# Substitutions in a minibinder designed against hemerythrin

A phenylalanine on one helix of the target, hemerythrin from Terasakiella, was the most distinctive residue of the site addressed by an 89-residue minibinder. Nothing was tested in the laboratory, so all structures and effects on binding described here are computational predictions.

Target sequence: MPKKIDWNEKLSTEILSLDEQHAALFQLFNEFIDVMETGSSQTVLVEQYTYIISETLKHFAYEEQIMKNIGFPEYSAHKEHHEILRQDADLILKDLQDGKGGDEISPSVNFLRALIVKHMVEKDLKIRDYIKQGTL

Starting binder sequence: QNKLGATVELERDGDELTITVTVAGQTVTVTIPVTGPVSVEIFDSDVEDPFVVVSVYDDDDGSLSANVVVYIDNDGNLQYAVREYEKKR

Folding the sequences together gives this model.
């Protein structure tokens, strides 16, 4: 069973809009895990996961625009990591569209979770650190 | 470092890689096929429990062959998940 992502203050970027989007995406991710557990129809799995991808892409675009606006030095590396996450997420969508059920995709969902947490800590929090250094 | 600590031991025997991970006094062992390079990342932060990612690559074309994630699950138990990739033609 995939591990959920719980929001906590240690993940805060200190940018309210980013934190709200991250918490909302975590909620969607955790709800998808619940749907996987209940043995929901393939149509429901595909629809809910597709919605997560759509909201994630909007979030990536928003976050990337913030990084550009503030002149964030690691913008290009951060954007490249967004593409890595997207590619791994798309593999799960393909499996769902091919008819793989919740148990079959569970290892891939756990791996995506690991990548998401790592991304938050190693990339997203650096945006906060950069802004804080500029204001001190 | 982290509050729980994590250790990883790898043993390669022919075409098999045995991965032994200890976190918070719990140990799991998993064996997977291996033909090429192996990378290990211990993710150790104060955000959550440590987790380990092991990636195995194909020695012919350098493509990713498998991932193993070792993590503390929602019930506090050390678990692992293996994702294997099909080798393309």
């Amino acid at each position: 069973m995939p591990k959920k992502i719980d929001w906590n203050e240690k993940l805060s970027t200190e940018i309210l809009s980013l934190d709200e989007q991250h918490a909302a995406l975590f909620q969607l991710f955790n709800e998808f895990i619940d749907v996987m557990e209940t043995g929901s129809s393939q149509t429901v799995l595909v629809e809910q996961y597709t919605y997560i991808i759509s909201e994630t892409l909007k979030h990536f675009a928003y976050e990337e625009q913030i990084m550009k606006n503030i002149g964030f030095p690691e913008y290009s590396a951060h954007k490249e990591h967004h593409e890595i996450l997207r590619q791994d997420a798309d593999l799960i969508l393909k499996d769902l569209q091919d008819g793989k059920g919740g148990d079959e995709i569970s290892p891939s969902v756990n791996f995506l979770r690991a990548l998401i947490v790592k991304h938050m800590v190693e990339k997203d929090l650096k945006i906060r650190d950069y802004i804080k250094q500029g204001t001190l | 470092q982290n509050k729980l600590g994590a250790t990883v031991e790898l043993e390669r025997d022919g075409d098999e890689l045995t991965i032994t991970v200890t976190v918070a006094g719990q140990t799991v062992t998993v064996t997977i096929p291996v033909t090429g390079p192996v990378s290990v990342e211990i993710f150790d932060s104060d955000v959550e429990d440590p987790f380990v990612v092991v990636s195995v690559y194909d020695d012919d074309d350098g493509s990713l062959s498998a991932n193993v994630v070792v993590y503390i699950d929602n019930d506090g138990n050390l678990q692992y998940a293996v994702r294997e990739y099909e080798k393309k033609r």

In the starting complex, this residue, target Phe111, lay against binder Val53, Asn67 and Val69. The binder's strands also covered target Ala114, Val117 and Val121, while its loops reached Lys3 and Lys10 near the target's N terminus. A script chose the substitutions, and each variant was built on and compared with the best design so far.

## Val69 to Thr

Binder Val69, on a strand, rested against target Phe111. Once it was replaced with Thr, the predicted interaction was undermined, and the starting design was retained. The variant could not be placed reliably on the target. Threonine has roughly the shape of valine but trades a methyl for a hydroxyl, which probably suited the aromatic surface poorly.

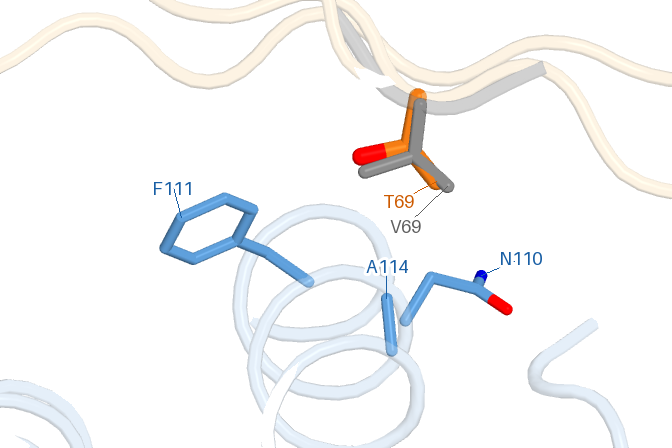
Val69 to Thr near target Asn110, Phe111 and Ala114, with the old side chain gray, the new one orange and target residues blue. In every panel, a dashed line is a polar contact in that particular model; some don't hold up in repeat predictions, and the text doesn't count them.

## Val47 to Asp

Binder Val47, in a loop, contacted target Leu11 and Val121. In comparison with the starting design, the Asp47 variant showed a large gain in predicted affinity and became the best design so far.

Asp47 had no persistent partner, but the binder shifted on the target. Binder Val53 moved from target Phe111 to Lys118, and binder Leu64 reached target Ile84, while binder Asp46 and Glu48 lost contacts with target Lys10 and Val117, respectively. Removing a hydrophobic loop contact may have let the binder settle into a better position.

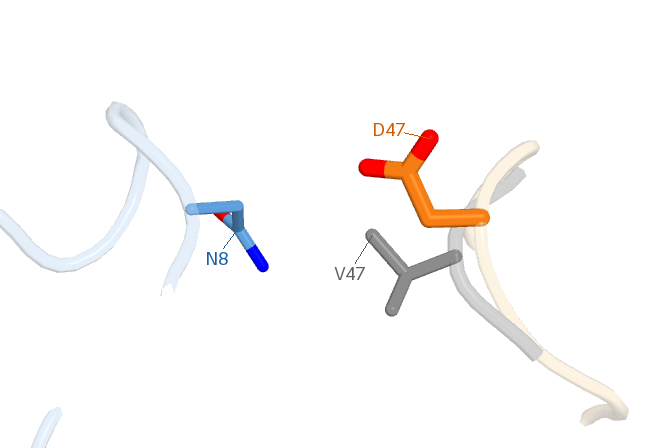
Val47 to Asp near target Asn8, with the old binder overlaid on the new pose.

## Glu41 to Pro

Binder Glu41, in a loop, lay against the like-charged target Glu122. With Pro introduced here, binding was predicted to improve, and the substitution was carried forward.

Pro41 made no lasting target contact. Binder Phe43 gained contact with target Glu122, and binder Asp46 and Asp47 formed salt bridges with target Lys10 and Arg113, respectively, although binder Glu48 lost its own bridge to Arg113. Relief of charge repulsion was a likely cause, perhaps helped by a stiffer loop.

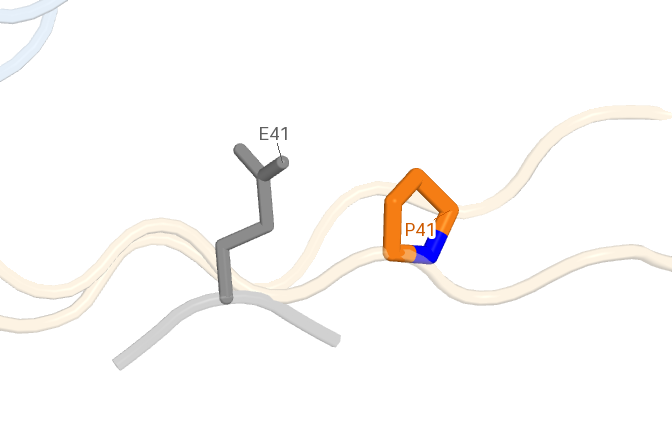
Glu41 to Pro, with the old binder overlaid on the new pose and no target residue near enough to draw.

## Asp49 to Tyr and Pro50 to Glu

Binder Asp49 formed a salt bridge with target Lys3 and a backbone hydrogen bond to target Arg113, while its loop neighbor Pro50 had no regular partner. Grafting Tyr49 and Glu50 onto the best design so far improved its modelled grip, and both were kept.

Tyr49 retained the backbone bond, lay against target Asn8, Lys10 and Val117, and hydrogen-bonded to the backbone of target Asp6. Glu50 took over the Lys3 salt bridge. Elsewhere, binder Glu48 gained a hydrogen bond to target Asn8, and binder Asp47 lost its bridge to Arg113. The pair seemed to add aromatic packing while preserving the charge pairing, but this variant could not apportion the benefit.

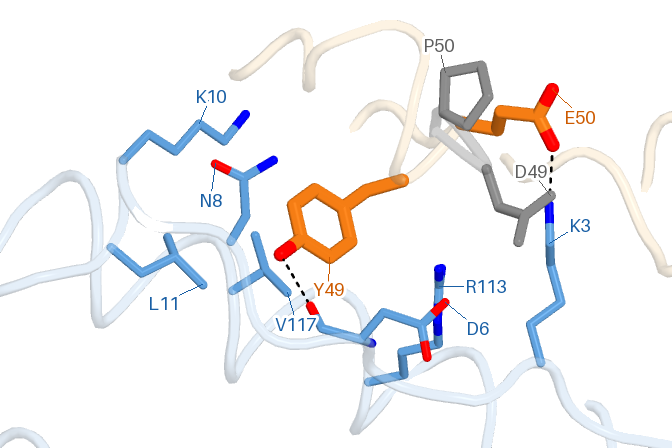
Asp49 to Tyr and Pro50 to Glu among target Lys3, Asp6, Asn8, Lys10, Arg113 and Val117.

## Asp46 to Tyr and Val69 to Asp

Binder Asp46 formed a salt bridge with target Lys10, and binder Val69 contacted target Phe111 and Ala114. Tyr46 and Asp69, applied together, yielded a much looser predicted binder and were discarded.

Tyr46 lay against target Lys10 and Val121, while Asp69 kept only the Phe111 contact. Binder Val53 and Ala81 also lost target Leu115 and Pro107, respectively. A charge on this nonpolar patch was plausibly costly, in line with the Thr69 result, but Tyr46 may also have contributed.

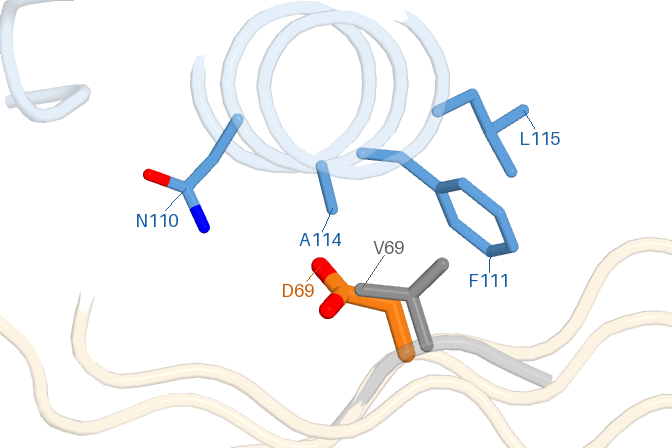
Val69 to Asp beside target Asn110, Phe111, Ala114 and Leu115.

## Tyr49 to Phe and Asp73 to Phe

Binder Tyr49 lay between the target's N-terminal segment and Val117, while binder Asp73, on a strand, only grazed target Lys3. For Phe at both positions, the model expected binding to fall sharply, and neither was kept.

No dependable binding position emerged. Phe49 lacked the hydroxyl that presumably bonded to the backbone of target Asp6, and Phe73 put a bulky ring in place of an acid near Lys3. Either change could have been responsible.

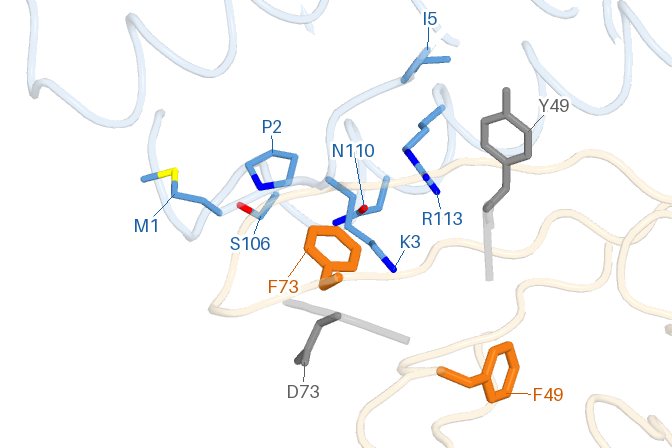
Tyr49 to Phe and Asp73 to Phe, overlaid on the earlier design's pose, with target Met1, Pro2, Lys3, Ile5, Asn110 and Arg113.

## Tyr71 to Ser

Binder Tyr71, on a strand, covered target Asn110. Once Ser replaced it, the modelled interaction was weakened, so Tyr71 stayed. Ser71 hardly reached Asn110, binder Asn74 lost its hydrogen bonds to the backbone of target Met1 and Pro2, and binder Ala81 lost target Pro107. The large ring probably supported this whole edge of the interface.

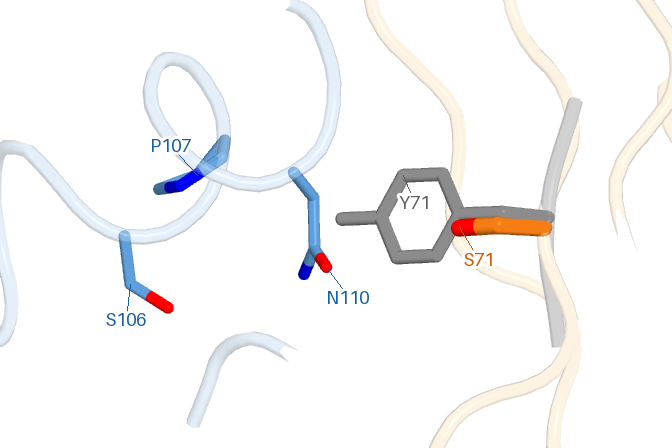
Tyr71 to Ser near target Ser106, Pro107 and Asn110.

## Ala81 to Met

Binder Ala81, on a strand, sat against target Pro107 and Phe111. Relative to the best design so far, the Met81 variant showed a loss of predicted affinity and was set aside.

Met81 touched the same residues, but binder Phe43 lost target Lys118, Val121 and Glu122. Binder Asp44 instead paired with Lys118, close to the like-charged Glu122. The longer side chain may have tilted the binder, disturbing packing some distance away.

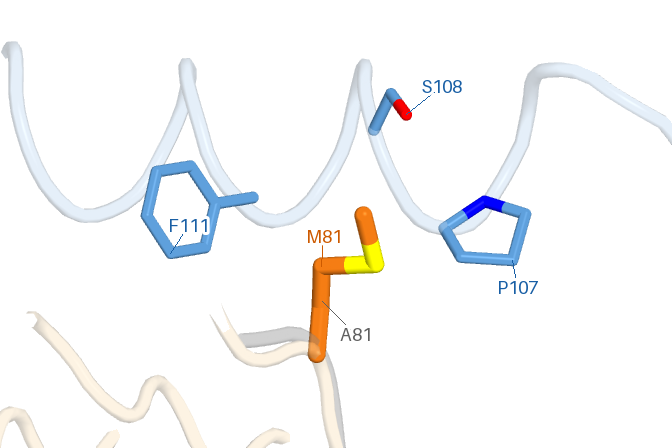
Ala81 to Met beside target Pro107, Ser108 and Phe111.

## Tyr49 to Thr

Binder Tyr49 contacted target Asp6, Asn8, Lys10, Arg113 and Val117. With Thr in its place, binding was predicted to weaken, and the variant was dropped. Thr49 held none of these contacts consistently, and binder Asn74 lost its bond to target Pro2. A hydroxyl on so short a side chain apparently could not replace the tyrosine's reach and surface.

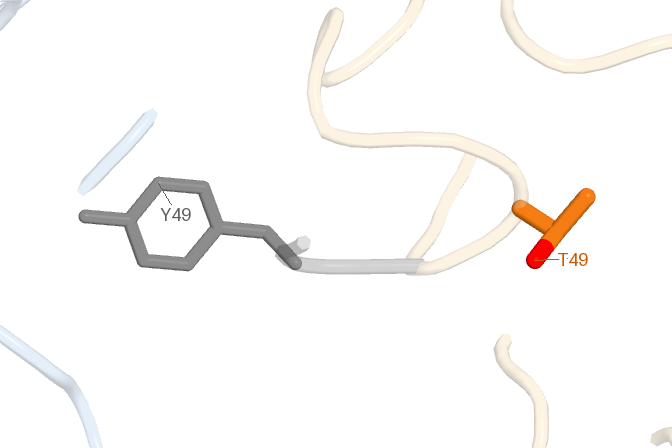
Tyr49 to Thr, with the old binder overlaid on the new pose and no target residue within drawing range.

## Glu50 to Gln

Binder Glu50 formed a salt bridge with target Lys3. Grafting Gln onto this position left the predicted grip about the same, and Glu50 was retained. Gln50 hydrogen-bonded to the same lysine, suggesting that a neutral polar partner was sufficient.

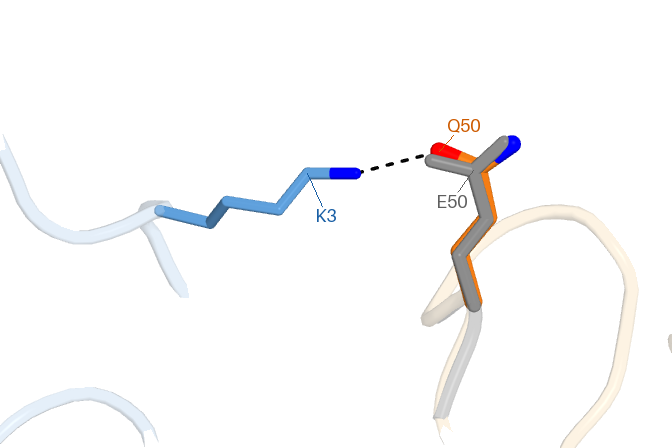
Glu50 to Gln next to target Lys3.

## Asp46 to Glu

Binder Asp46 was paired with target Lys10. Glu at this position yielded a binder predicted to be roughly equivalent to the best design so far, which remained in place. Glu46 did not maintain the salt bridge, while binder Tyr49 gained contact with target Leu11. Either the bridge contributed little or the new contact offset its loss.

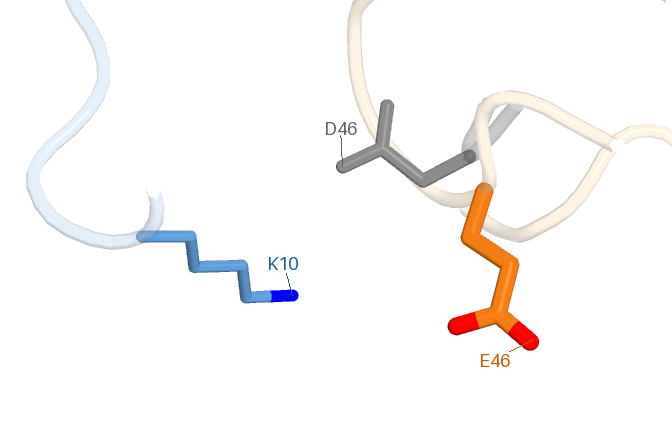
Asp46 to Glu near target Lys10.

## Tyr49 to Leu

The ring of binder Tyr49 extended from target Val117 toward Asn8 and Lys10. For Leu, the model expected binding to fall, and Tyr49 was kept. Leu49 preserved the Val117 contact and the backbone bond to target Arg113, but lost target Asp6, Asn8 and Lys10. Binder Asn74 again lost target Pro2. Hydrophobic bulk alone seemed insufficient to hold the target's N-terminal segment.

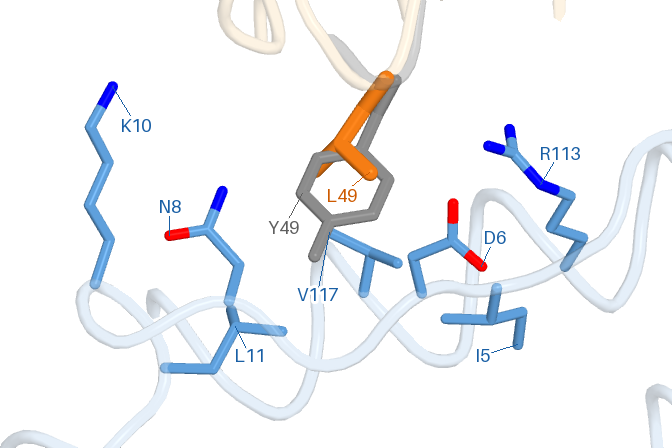
Tyr49 to Leu among target Asp6, Asn8, Lys10, Leu11, Arg113 and Val117.

## Asp73 to Glu

Binder Asp73 made only marginal contact with target Lys3. Once it was lengthened to Glu, the predicted interaction was severely undermined, and the variant was rejected.

The complex could not be modelled with confidence, a result the slight original contact did not explain. Asp73 may have helped shape the binder between Ile72 and Asn74, both of which bonded to the target's N terminus. This sensitivity also meant that the earlier double Phe result could not be attributed to position 49 alone.

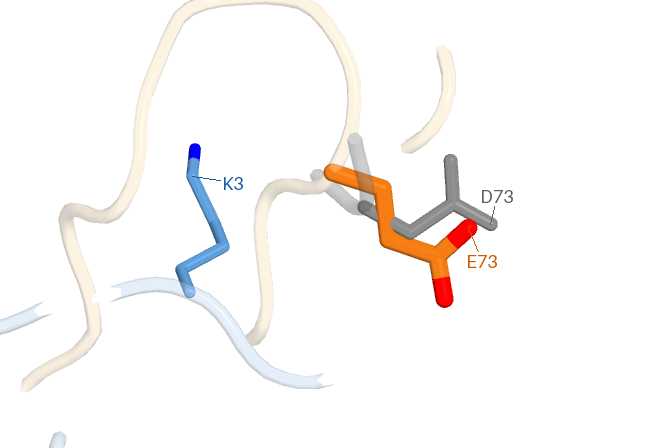
Asp73 to Glu near target Lys3, overlaid on the earlier design's pose.

## Phe51 to Tyr

Binder Phe51, on a strand, rested on target Ala114 and Val117. Compared with the best design so far, the Tyr51 variant showed a large loss of predicted affinity and was not kept. Tyr51 contacted only Ala114, and binder Asn74 lost its bond to target Pro2. The added hydroxyl probably found neither room nor a partner on this nonpolar surface.

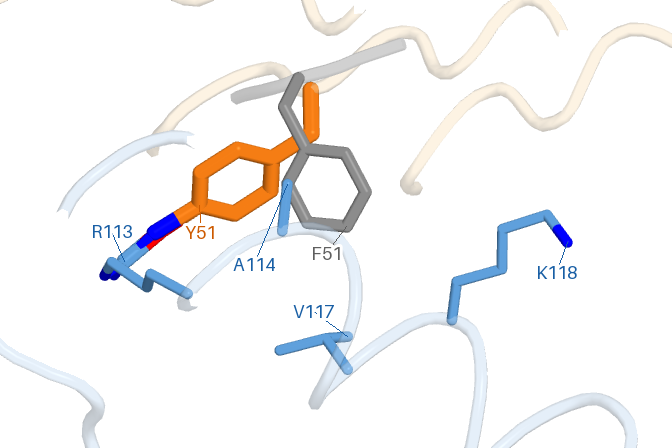
Phe51 to Tyr beside target Arg113, Ala114, Val117 and Lys118.

## Tyr49 to Arg

Binder Tyr49 combined ring packing with hydrogen bonds to target Asp6 and Arg113. With Arg introduced, binding was predicted to weaken, so Tyr49 remained. Arg49 found no stable partner, and binder Glu48 and Asn74 lost hydrogen bonds to target Asn8 and Pro2, respectively. Like Thr and Leu, Arg lacked the ring, and target Lys10 and Arg113 may also have repelled it.

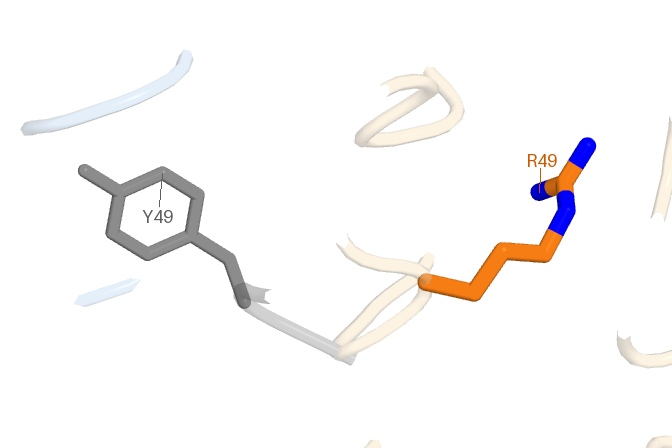
Tyr49 to Arg, with the old binder overlaid on the new pose and no target residue close enough to show.

## Phe43 to Tyr and Glu50 to Phe

Binder Phe43, on a strand, contacted target Lys118, Val121 and Glu122, and binder Glu50 paired with target Lys3. Grafting Tyr43 and Phe50 onto the best design so far loosened its modelled grip, and both were discarded.

Tyr43 kept the same partners, whereas Phe50 engaged none. Binder Tyr49, Ile72 and Asn74 lost contacts with target Asn8, Lys3 and Pro2, respectively. These losses pointed toward the removal of a polar partner for Lys3, although neither substitution was tested alone.

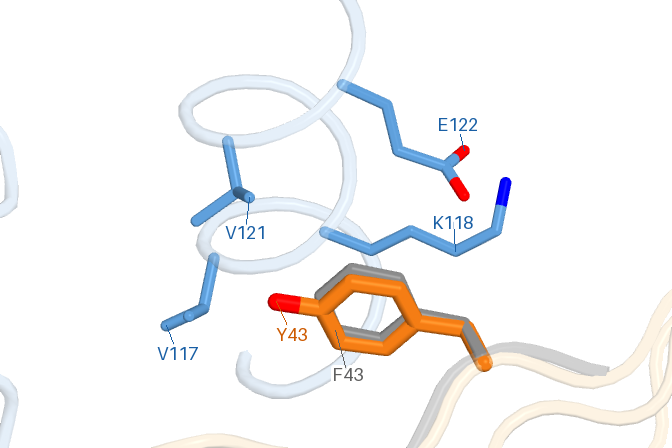
Phe43 to Tyr beside target Val117, Lys118, Val121 and Glu122.

## The overall best design

The best design carried Glu41 to Pro, Val47 to Asp, Asp49 to Tyr and Pro50 to Glu. It was predicted to bind far better than the starting design, with a confidently modelled interface.

Final binder sequence: QNKLGATVELERDGDELTITVTVAGQTVTVTIPVTGPVSVPIFDSDDEYEFVVVSVYDDDDGSLSANVVVYIDNDGNLQYAVREYEKKR

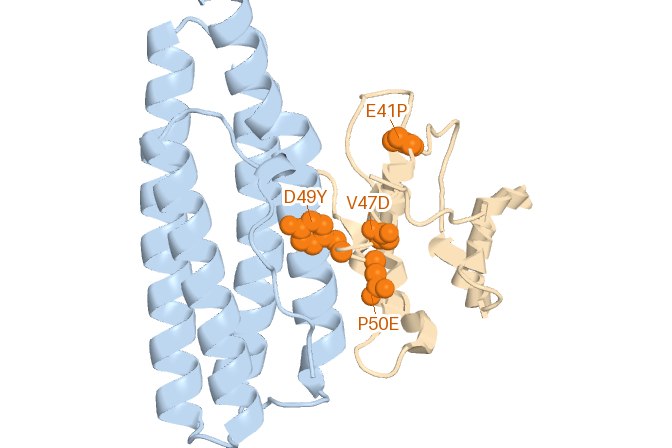
The final complex, with the target pale blue, the binder pale orange and side chains that differ from the start shown as orange spheres.

## What the target wants from a binder

On the target's helical face, the predictions favored closely fitting side chains: binder Val69 and a small Ala81 against Phe111, Phe51 over Ala114 and Val117, and a large Tyr71 over Asn110. Binder Phe43 and Val53 packed around target Lys118, while binder Arg83 and Tyr85 bonded to target Asp88, though none of these four was varied alone.

Toward the target's N terminus, the predictions favored Tyr at binder position 49, offering both a ring and a hydrogen bond, and Glu or Gln at position 50 for target Lys3. Position 46 accepted either acid. Asp47 and Pro41 were preferred despite lacking steady contacts, and Asp73 was best left alone.

The predictions argued against polar groups at binder position 69, a hydroxyl on the ring at 51, extra bulk at 81, a small residue at 71, nonaromatic replacements for Tyr49, and an acid at 41 facing target Glu122.